# Mutating a nanobody against the autoproteolytic subunit of DNA polymerase V

The target was the autoproteolytic subunit of translesion error-prone DNA polymerase V from Pantoea.

Target sequence: MSASFTLQLAADEPQDLALPLFLERVPAGFPSPAQDYVESELNLHQYCVKHPAATFFLRASGNSMTSAGMRDGDLLVIDRAVTPEHGDTIVATADGEFIVRQLQLRPRLALRSLTPPHQAIYINPDELDIFGVVTHFIHSTRSK

Starting nanobody, numbered sequentially along the chain: EVQLVESGGGLVQAGGSLRLSCVASGITLSDRELAWYRQPPGNERDWVATIYKEDTSYADSVKGRFTVSRDNAKNTLYLQMNSLEPEDTATYYCWDITSMIWGQGTLVTVSS

Structure prediction before any mutation:
Amino acid sequence: MSASFTLQLAADEPQDLALPLFLERVPAGFPSPAQDYVESELNLHQYCVKHPAATFFLRASGNSMTSAGMRDGDLLVIDRAVTPEHGDTIVATADGEFIVRQLQLRPRLALRSLTPPHQAIYINPDELDIFGVVTHFIHSTRSK
Amino acid sequence: EVQLVESGGGLVQAGGSLRLSCVASGITLSDRELAWYRQPPGNERDWVATIYKEDTSYADSVKGRFTVSRDNAKNTLYLQMNSLEPEDTATYYCWDITSMIWGQGTLVTVSS
């Protein structure tokens, strides 16, 4: 049977937990010299959640957005207060289920998958039900 | 409150021309994705044209005959329709994705 997405509202009063953020980027695939570094602080909730009363989390299902780097099981950060724009990744409601697509406004309104062959579903605006804009996704490199 | 109001529809003979207007209030139309749609009697709503800044796009059925444009000073979207055919008979609507608002529509009837 088709799975329902589990929708979770962002916390209203998150813990003020700031953790270290390195100031220099770490090169992928090449070793970096050991160096002294100046740490900054990052609260991940504050980084990802700009509108807590309008922000929800959702697990991605399927592979329709792989060209955007998103994979099955990724944690999506969805902001309902953000006005959707052309090219945004959005969560829409279709047939009682959430789907994740790229919003196309030009040349014509459509919802596009970002997995080849990049199918576009052309829709009338009356039928478009955007839940929110995906502002971030978190890909876990481990299965737990 | 955001509103879009279409006007300029009417009865016209085949081969004639009409200019439709869509006046916006509550939003500024500059830099918005704006579109014209039409609904022929007894049929589904069809996309006609889209404008974003200087870029325009048209349905194949209206290319070369219809021109979409925008006057930012008047906060108005236009659709110039030339060489009208009976198949162009429909209620024409403007639409703005940012506000997710339709206009009320304006009827165009093209007689043969």

Every structure and outcome here is a prediction, and none has been tested experimentally.

## Step 1: E33->R and T98->R

The nanobody's E33, in CDR1, lay against the target's L105 and R106 and formed a salt bridge with the latter. Its T98, in CDR3, touched the target's T83. With both changed to arginine, predicted affinity fell sharply.

The variant could not be placed reliably on the target. Putting a positive charge opposite R106 was a plausible cause, though the bulkier residue at 98 may also have contributed. The starting design remained the incumbent.

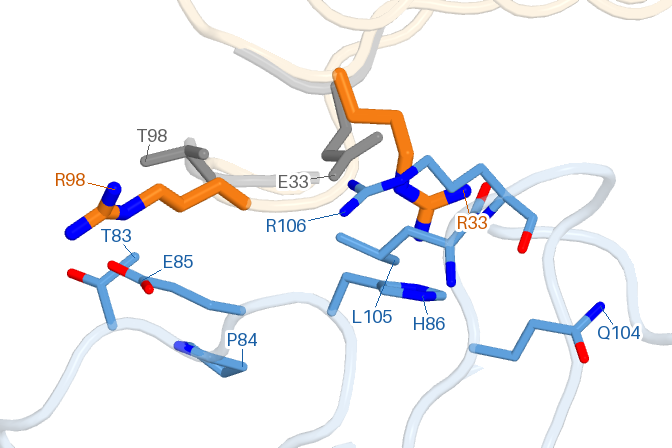
E33->R and T98->R near the target's T83, L105 and R106, with old side chains in gray, new ones in orange and target residues in blue. Here and below, any dashes link polar atoms that lie close in one sampled model; only those that persist from model to model count as bonds in the text.

## Step 2: T98->A

This mutation trimmed the nanobody threonine that rested on the target's T83. Relative to the incumbent, the variant probably bound about the same.

A98 only grazed T83, suggesting that the contact had been worth little. The threonine stayed.

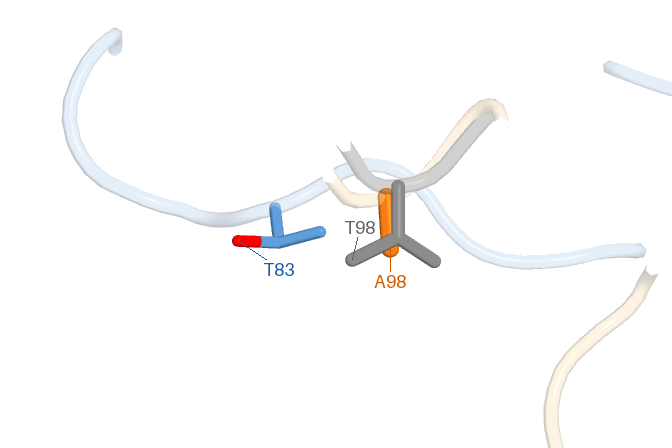
T98->A beside the target's T83.

## Step 3: I97->V

The nanobody's I97, in CDR3, sat against L105, a hydrophobic residue in a target loop. For the valine variant, expected binding was far weaker than the incumbent's.

No dependable binding arrangement emerged. Valine is just one carbon smaller than isoleucine, so the result hinted at a close fit that needed the full side chain. I97 was retained.

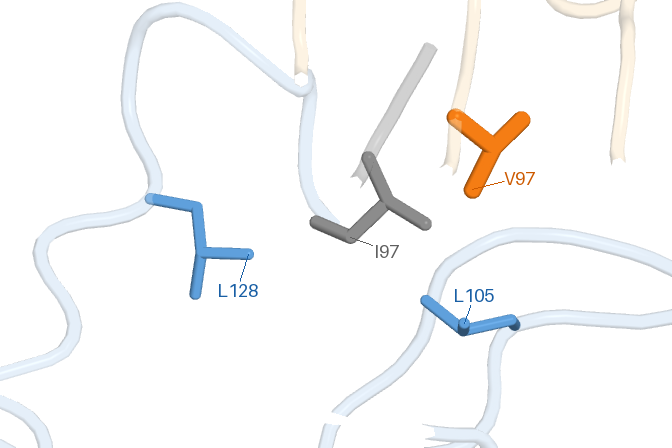
I97->V with the target's L105 and L128.

## Step 4: Y52->G

In CDR2, the nanobody's Y52 leaned on the target's R106. Once it was replaced by glycine, the modelled interaction was strengthened.

G52 had no lasting contact with the target, and the nanobody shifted. Among its framework residues, Y37 gained a hydrogen bond to the backbone of the target's L109, E44 met N124, and D46 formed a salt bridge with R108. In exchange, the nanobody's E33, S57 and W95 came away from L105, P107 and P125, respectively.

Removing the ring, or loosening the backbone, may have let the nanobody settle into a more favorable position. The Y52->G variant became the incumbent.

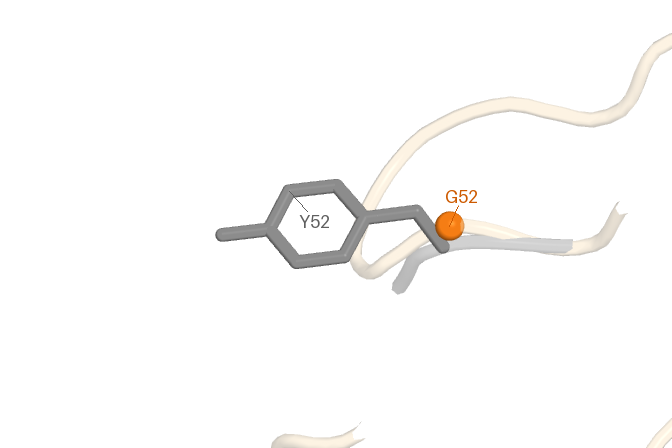
Y52->G, with no target residue close enough to be drawn.

## Step 5: I97->F

The nanobody's I97, still resting on the target's L105, was exchanged for phenylalanine. Under I97->F, computed affinity dropped steeply.

The complex no longer had a well-defined geometry. Phenylalanine is hydrophobic too, so its broad, rigid ring was the likely difficulty. The mutation was dropped.

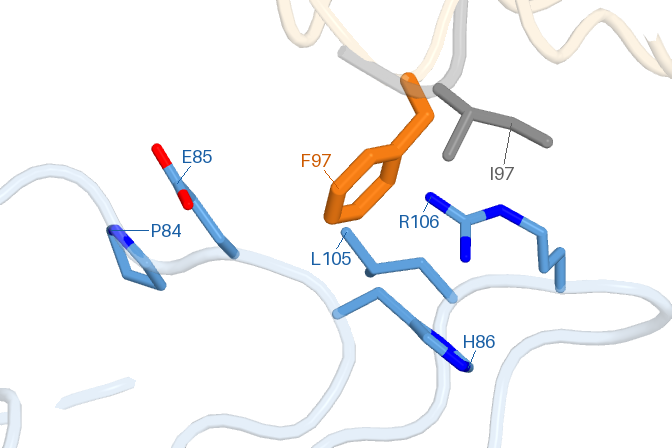
I97->F among the target's P84, H86, L105 and R106.

## Step 6: E33->D

In the incumbent, the nanobody's E33 lay against the target's R106 and paired with its charge. Compared with that design, the aspartate variant was predicted to bind about equally well.

D33 kept both the packing and the salt bridge. Its shorter side chain apparently still brought the carboxylate within reach of the long, flexible arginine. With nothing gained, the incumbent kept E33.

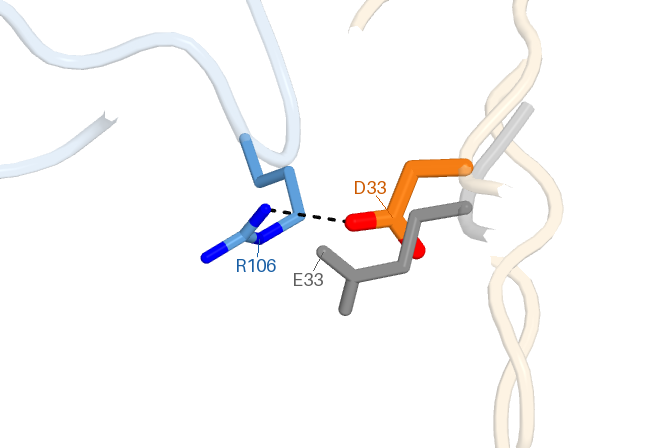
E33->D opposite the target's R106.

## Step 7: S57->I

The nanobody's S57, in CDR2, only brushed the target's P107. With isoleucine there, expected binding was weaker than the incumbent's.

I57 did settle against P107. Elsewhere, the nanobody's W95 regained the target's P125, and its W102 packed against and hydrogen-bonded to D126, while E44 lost N124. These mostly added contacts did not explain the decline. S57 stayed.

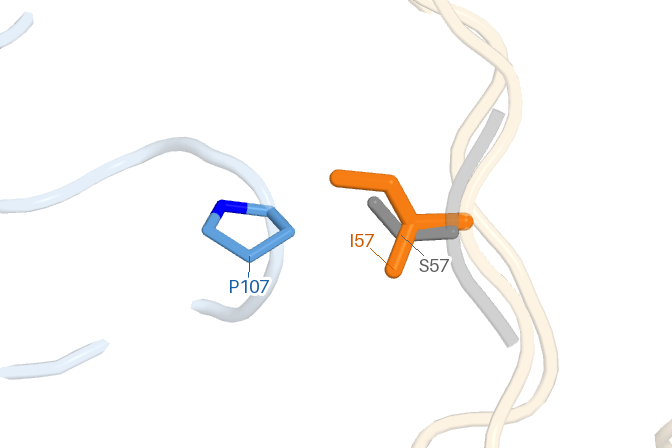
S57->I next to the target's P107.

## Step 8: G52->Y and M100->P

This step restored the nanobody's tyrosine at 52, where glycine had no consistent contact, and put proline in place of CDR3's M100, which lay on the target's L105. Once both were made, the predicted interaction was badly undermined.

The variant had no trustworthy placement. Undoing the favorable Y52->G mutation could account for some of the loss, but the proline's share could not be separated out. The pair was discarded.

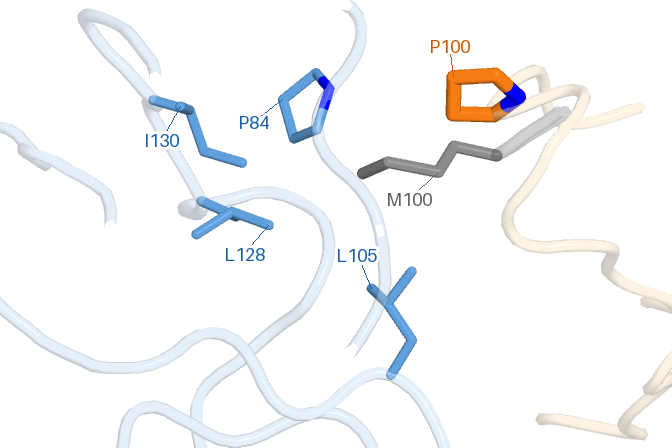
M100->P near the target's P84, L105, L128 and I130.

## Step 9: S57->D

The nanobody serine at the edge of the target's P107 became aspartate. Under S57->D, predicted affinity held steady.

D57 made fuller contact with P107 but formed no salt bridge. As with isoleucine, touching more of this proline brought no evident benefit, and the incumbent stood.

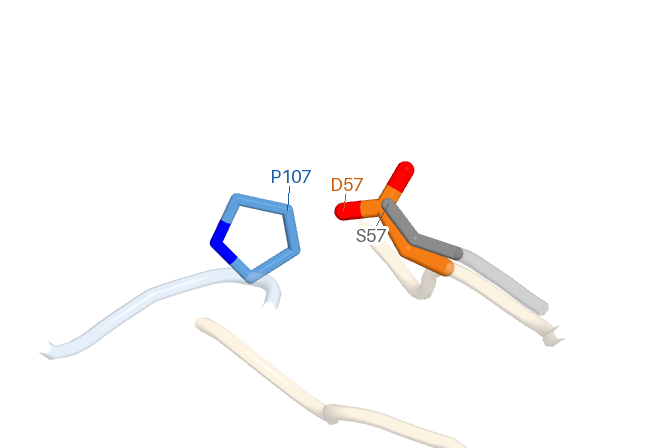
S57->D beside the target's P107.

## Step 10: S57->F and W95->Y

The nanobody's S57 skimmed the target's P107, while W95, in CDR3, pressed against L105. Relative to the incumbent, the variant with phenylalanine and tyrosine at these positions probably bound much worse.

Its position on the target was uncertain. Tyrosine offers less hydrophobic surface than tryptophan, and phenylalanine might have crowded P107. Either could have been responsible, and neither was kept.

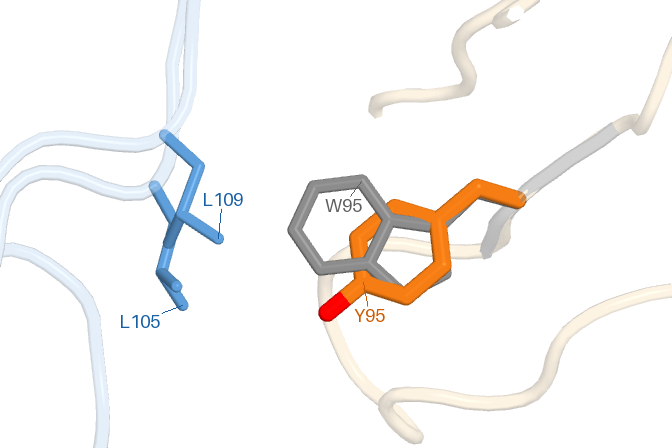
W95->Y with the target's L105 and L109.

## Step 11: E33->D and I97->L

Here the nanobody's E33, paired with the target's R106, was shortened, and its I97, on L105, was changed to leucine. Binding for this variant was expected to be weaker than the incumbent's.

D33 held the salt bridge and L97 still touched L105, but the nanobody's W95 lost L105 and its E44 lost N124. Since E33->D alone had been neutral, leucine was the likely cause. It matches isoleucine in size but branches differently, which may have disturbed the neighboring packing. The incumbent was unchanged.

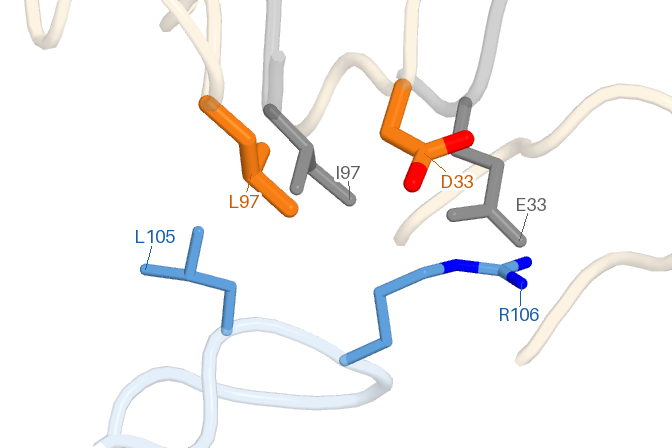
E33->D and I97->L facing the target's L105 and R106.

## Step 12: I97->Y

Tyrosine replaced the nanobody isoleucine that contacted the target's L105. Once this mutation was made, the modelled interaction was severely weakened.

As with phenylalanine, no convincing complex formed. With a smaller residue, an isomer and both aromatics all faring worse, the site seemed to depend on isoleucine's particular shape. I97 stayed.

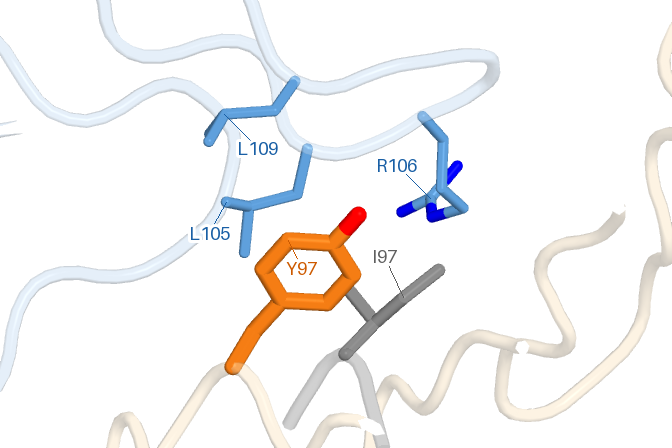
I97->Y near the target's L105, R106 and L109.

## Step 13: E33->S and I97->D

These mutations removed the nanobody's charge opposite the target's R106 and put an acid in place of the isoleucine on L105. Under the pair, computed affinity went down a long way.

The nanobody found no reliable position. Serine cannot form a salt bridge, and a carboxylate is a poor partner for leucine, so both mutations were suspect. Neither was carried forward.

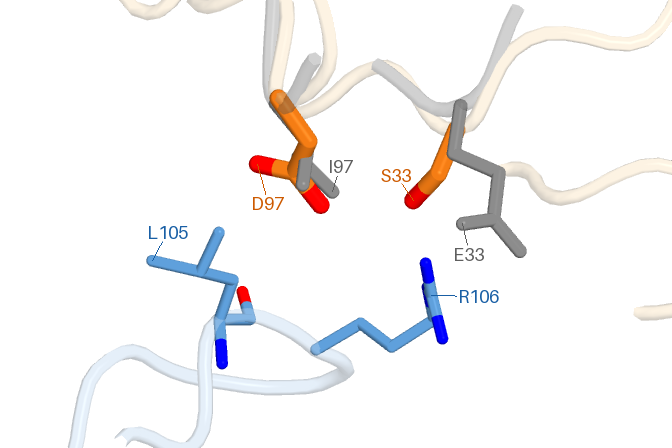
E33->S and I97->D by the target's L105 and R106.

## Step 14: E33->S

This time only the nanobody's E33, the salt-bridge partner of the target's R106, became serine. Relative to the incumbent, the variant was predicted to bind far worse.

The placement was again unreliable, so this mutation was damaging even with I97 intact. Aspartate had been tolerated here, which pointed to the lost negative charge as a large part of the problem. The mutation was set aside.

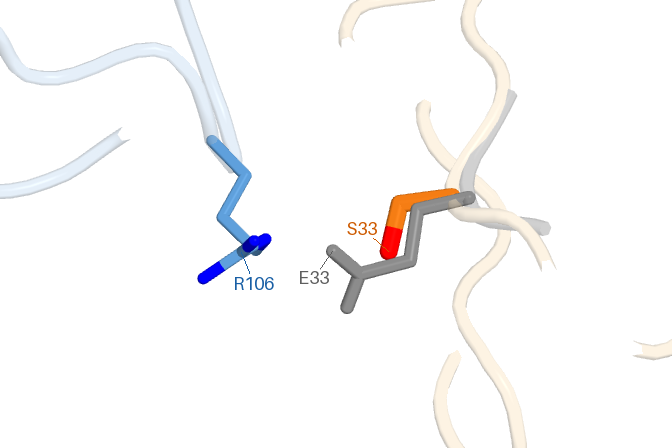
E33->S opposite the target's R106.

## Step 15: E33->D and M100->P

The nanobody's E33, paired with the target's R106, became aspartate, and its M100, resting on L105, became proline, with G52 left in place. For this variant, expected binding was much stronger than the incumbent's.

The nanobody shifted again. P100 made no persistent target contact, while D33 kept its salt bridge and also reached L105. The nanobody's D55 added a second salt bridge to R106, its R45 made a backbone hydrogen bond to N124, and S57 returned to P107. Y37 lost its hydrogen bond to L109. E44 left N124, but also escaped the like charge of the target's E127.

E33->D alone had changed little, so proline appeared to make the difference, at least alongside D33 and G52. It may have stiffened CDR3, or freed the space that methionine had filled. Its poor showing in step 8 had come with Y52 and E33, suggesting that context mattered. This variant became the incumbent.

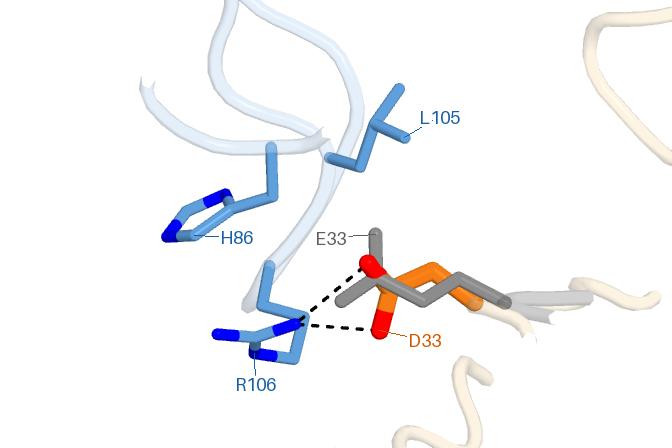
E33->D with the target's H86, L105 and R106.

## Step 16: D33->W

The nanobody's D33, which touched the target's L105 and formed a salt bridge with R106, was replaced by tryptophan. Once this was done, the predicted interaction was weakened.

W33 spread across the target's H86, L105 and R106, but the salt bridge was gone. Its broad surface, and D55 nearby, may have softened the loss without making up for the charge. D33 was kept.

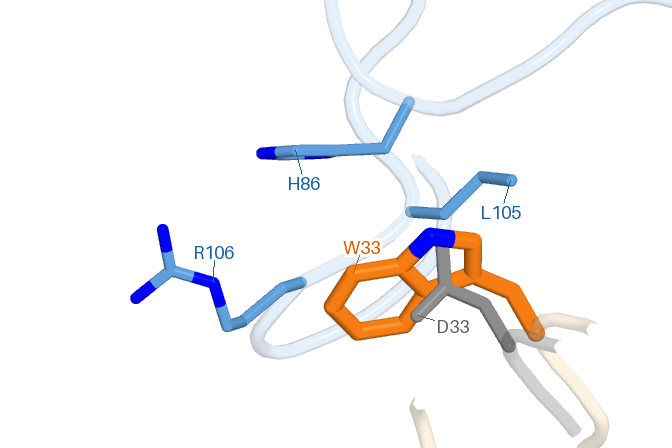
D33->W against the target's H86, L105 and R106.

## What this target wants from a binder

The best design came from step 15 and carried E33->D, Y52->G and M100->P. It had a confidently modelled interface and was predicted to bind far better than the starting nanobody.

Final sequence: EVQLVESGGGLVQAGGSLRLSCVASGITLSDRDLAWYRQPPGNERDWVATIGKEDTSYADSVKGRFTVSRDNAKNTLYLQMNSLEPEDTATYYCWDITSPIWGQGTLVTVSS

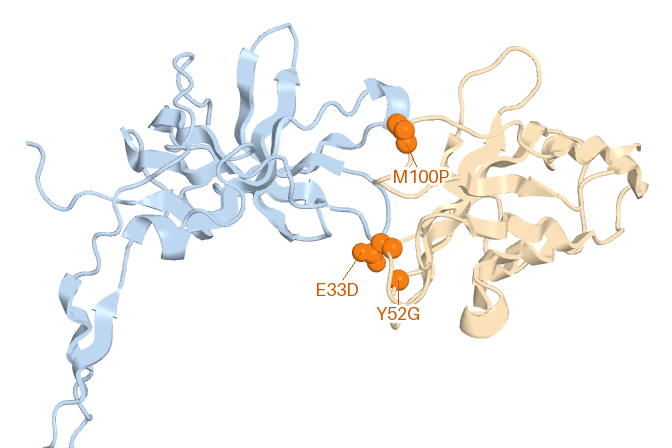
The final complex, with the target in pale blue, the nanobody in pale orange and the side chains that differ from the start as orange spheres.

The predictions favored negative charge facing the target's R106, supplied by the nanobody's D33 and D55. At 33, glutamate and aspartate were interchangeable when compared directly, while serine and tryptophan did worse.

They also favored closely fitted hydrophobic side chains in CDR3. The nanobody's W95 covered the target's L105, L109 and P125, and I97 ended up against P84 and L103. No replacement tried at 97 matched isoleucine.

The framework carried much of the remaining interface, although it was never mutated. Y37 and W102 lay on the target's P125, R45 and W102 made polar contacts with D126, and W47 rested on R108. In CDR2, T50 hydrogen-bonded to the backbone of P107.

Glycine at 52 and, in its company, proline at 100 were preferred even though neither held a target contact, probably for how they let the rest of the nanobody sit. Position 98 tolerated alanine, and position 57 tolerated aspartate but fared worse with isoleucine. Above all, the predictions argued against removing the acid at 33, reshaping I97, or assuming that more contact means tighter binding.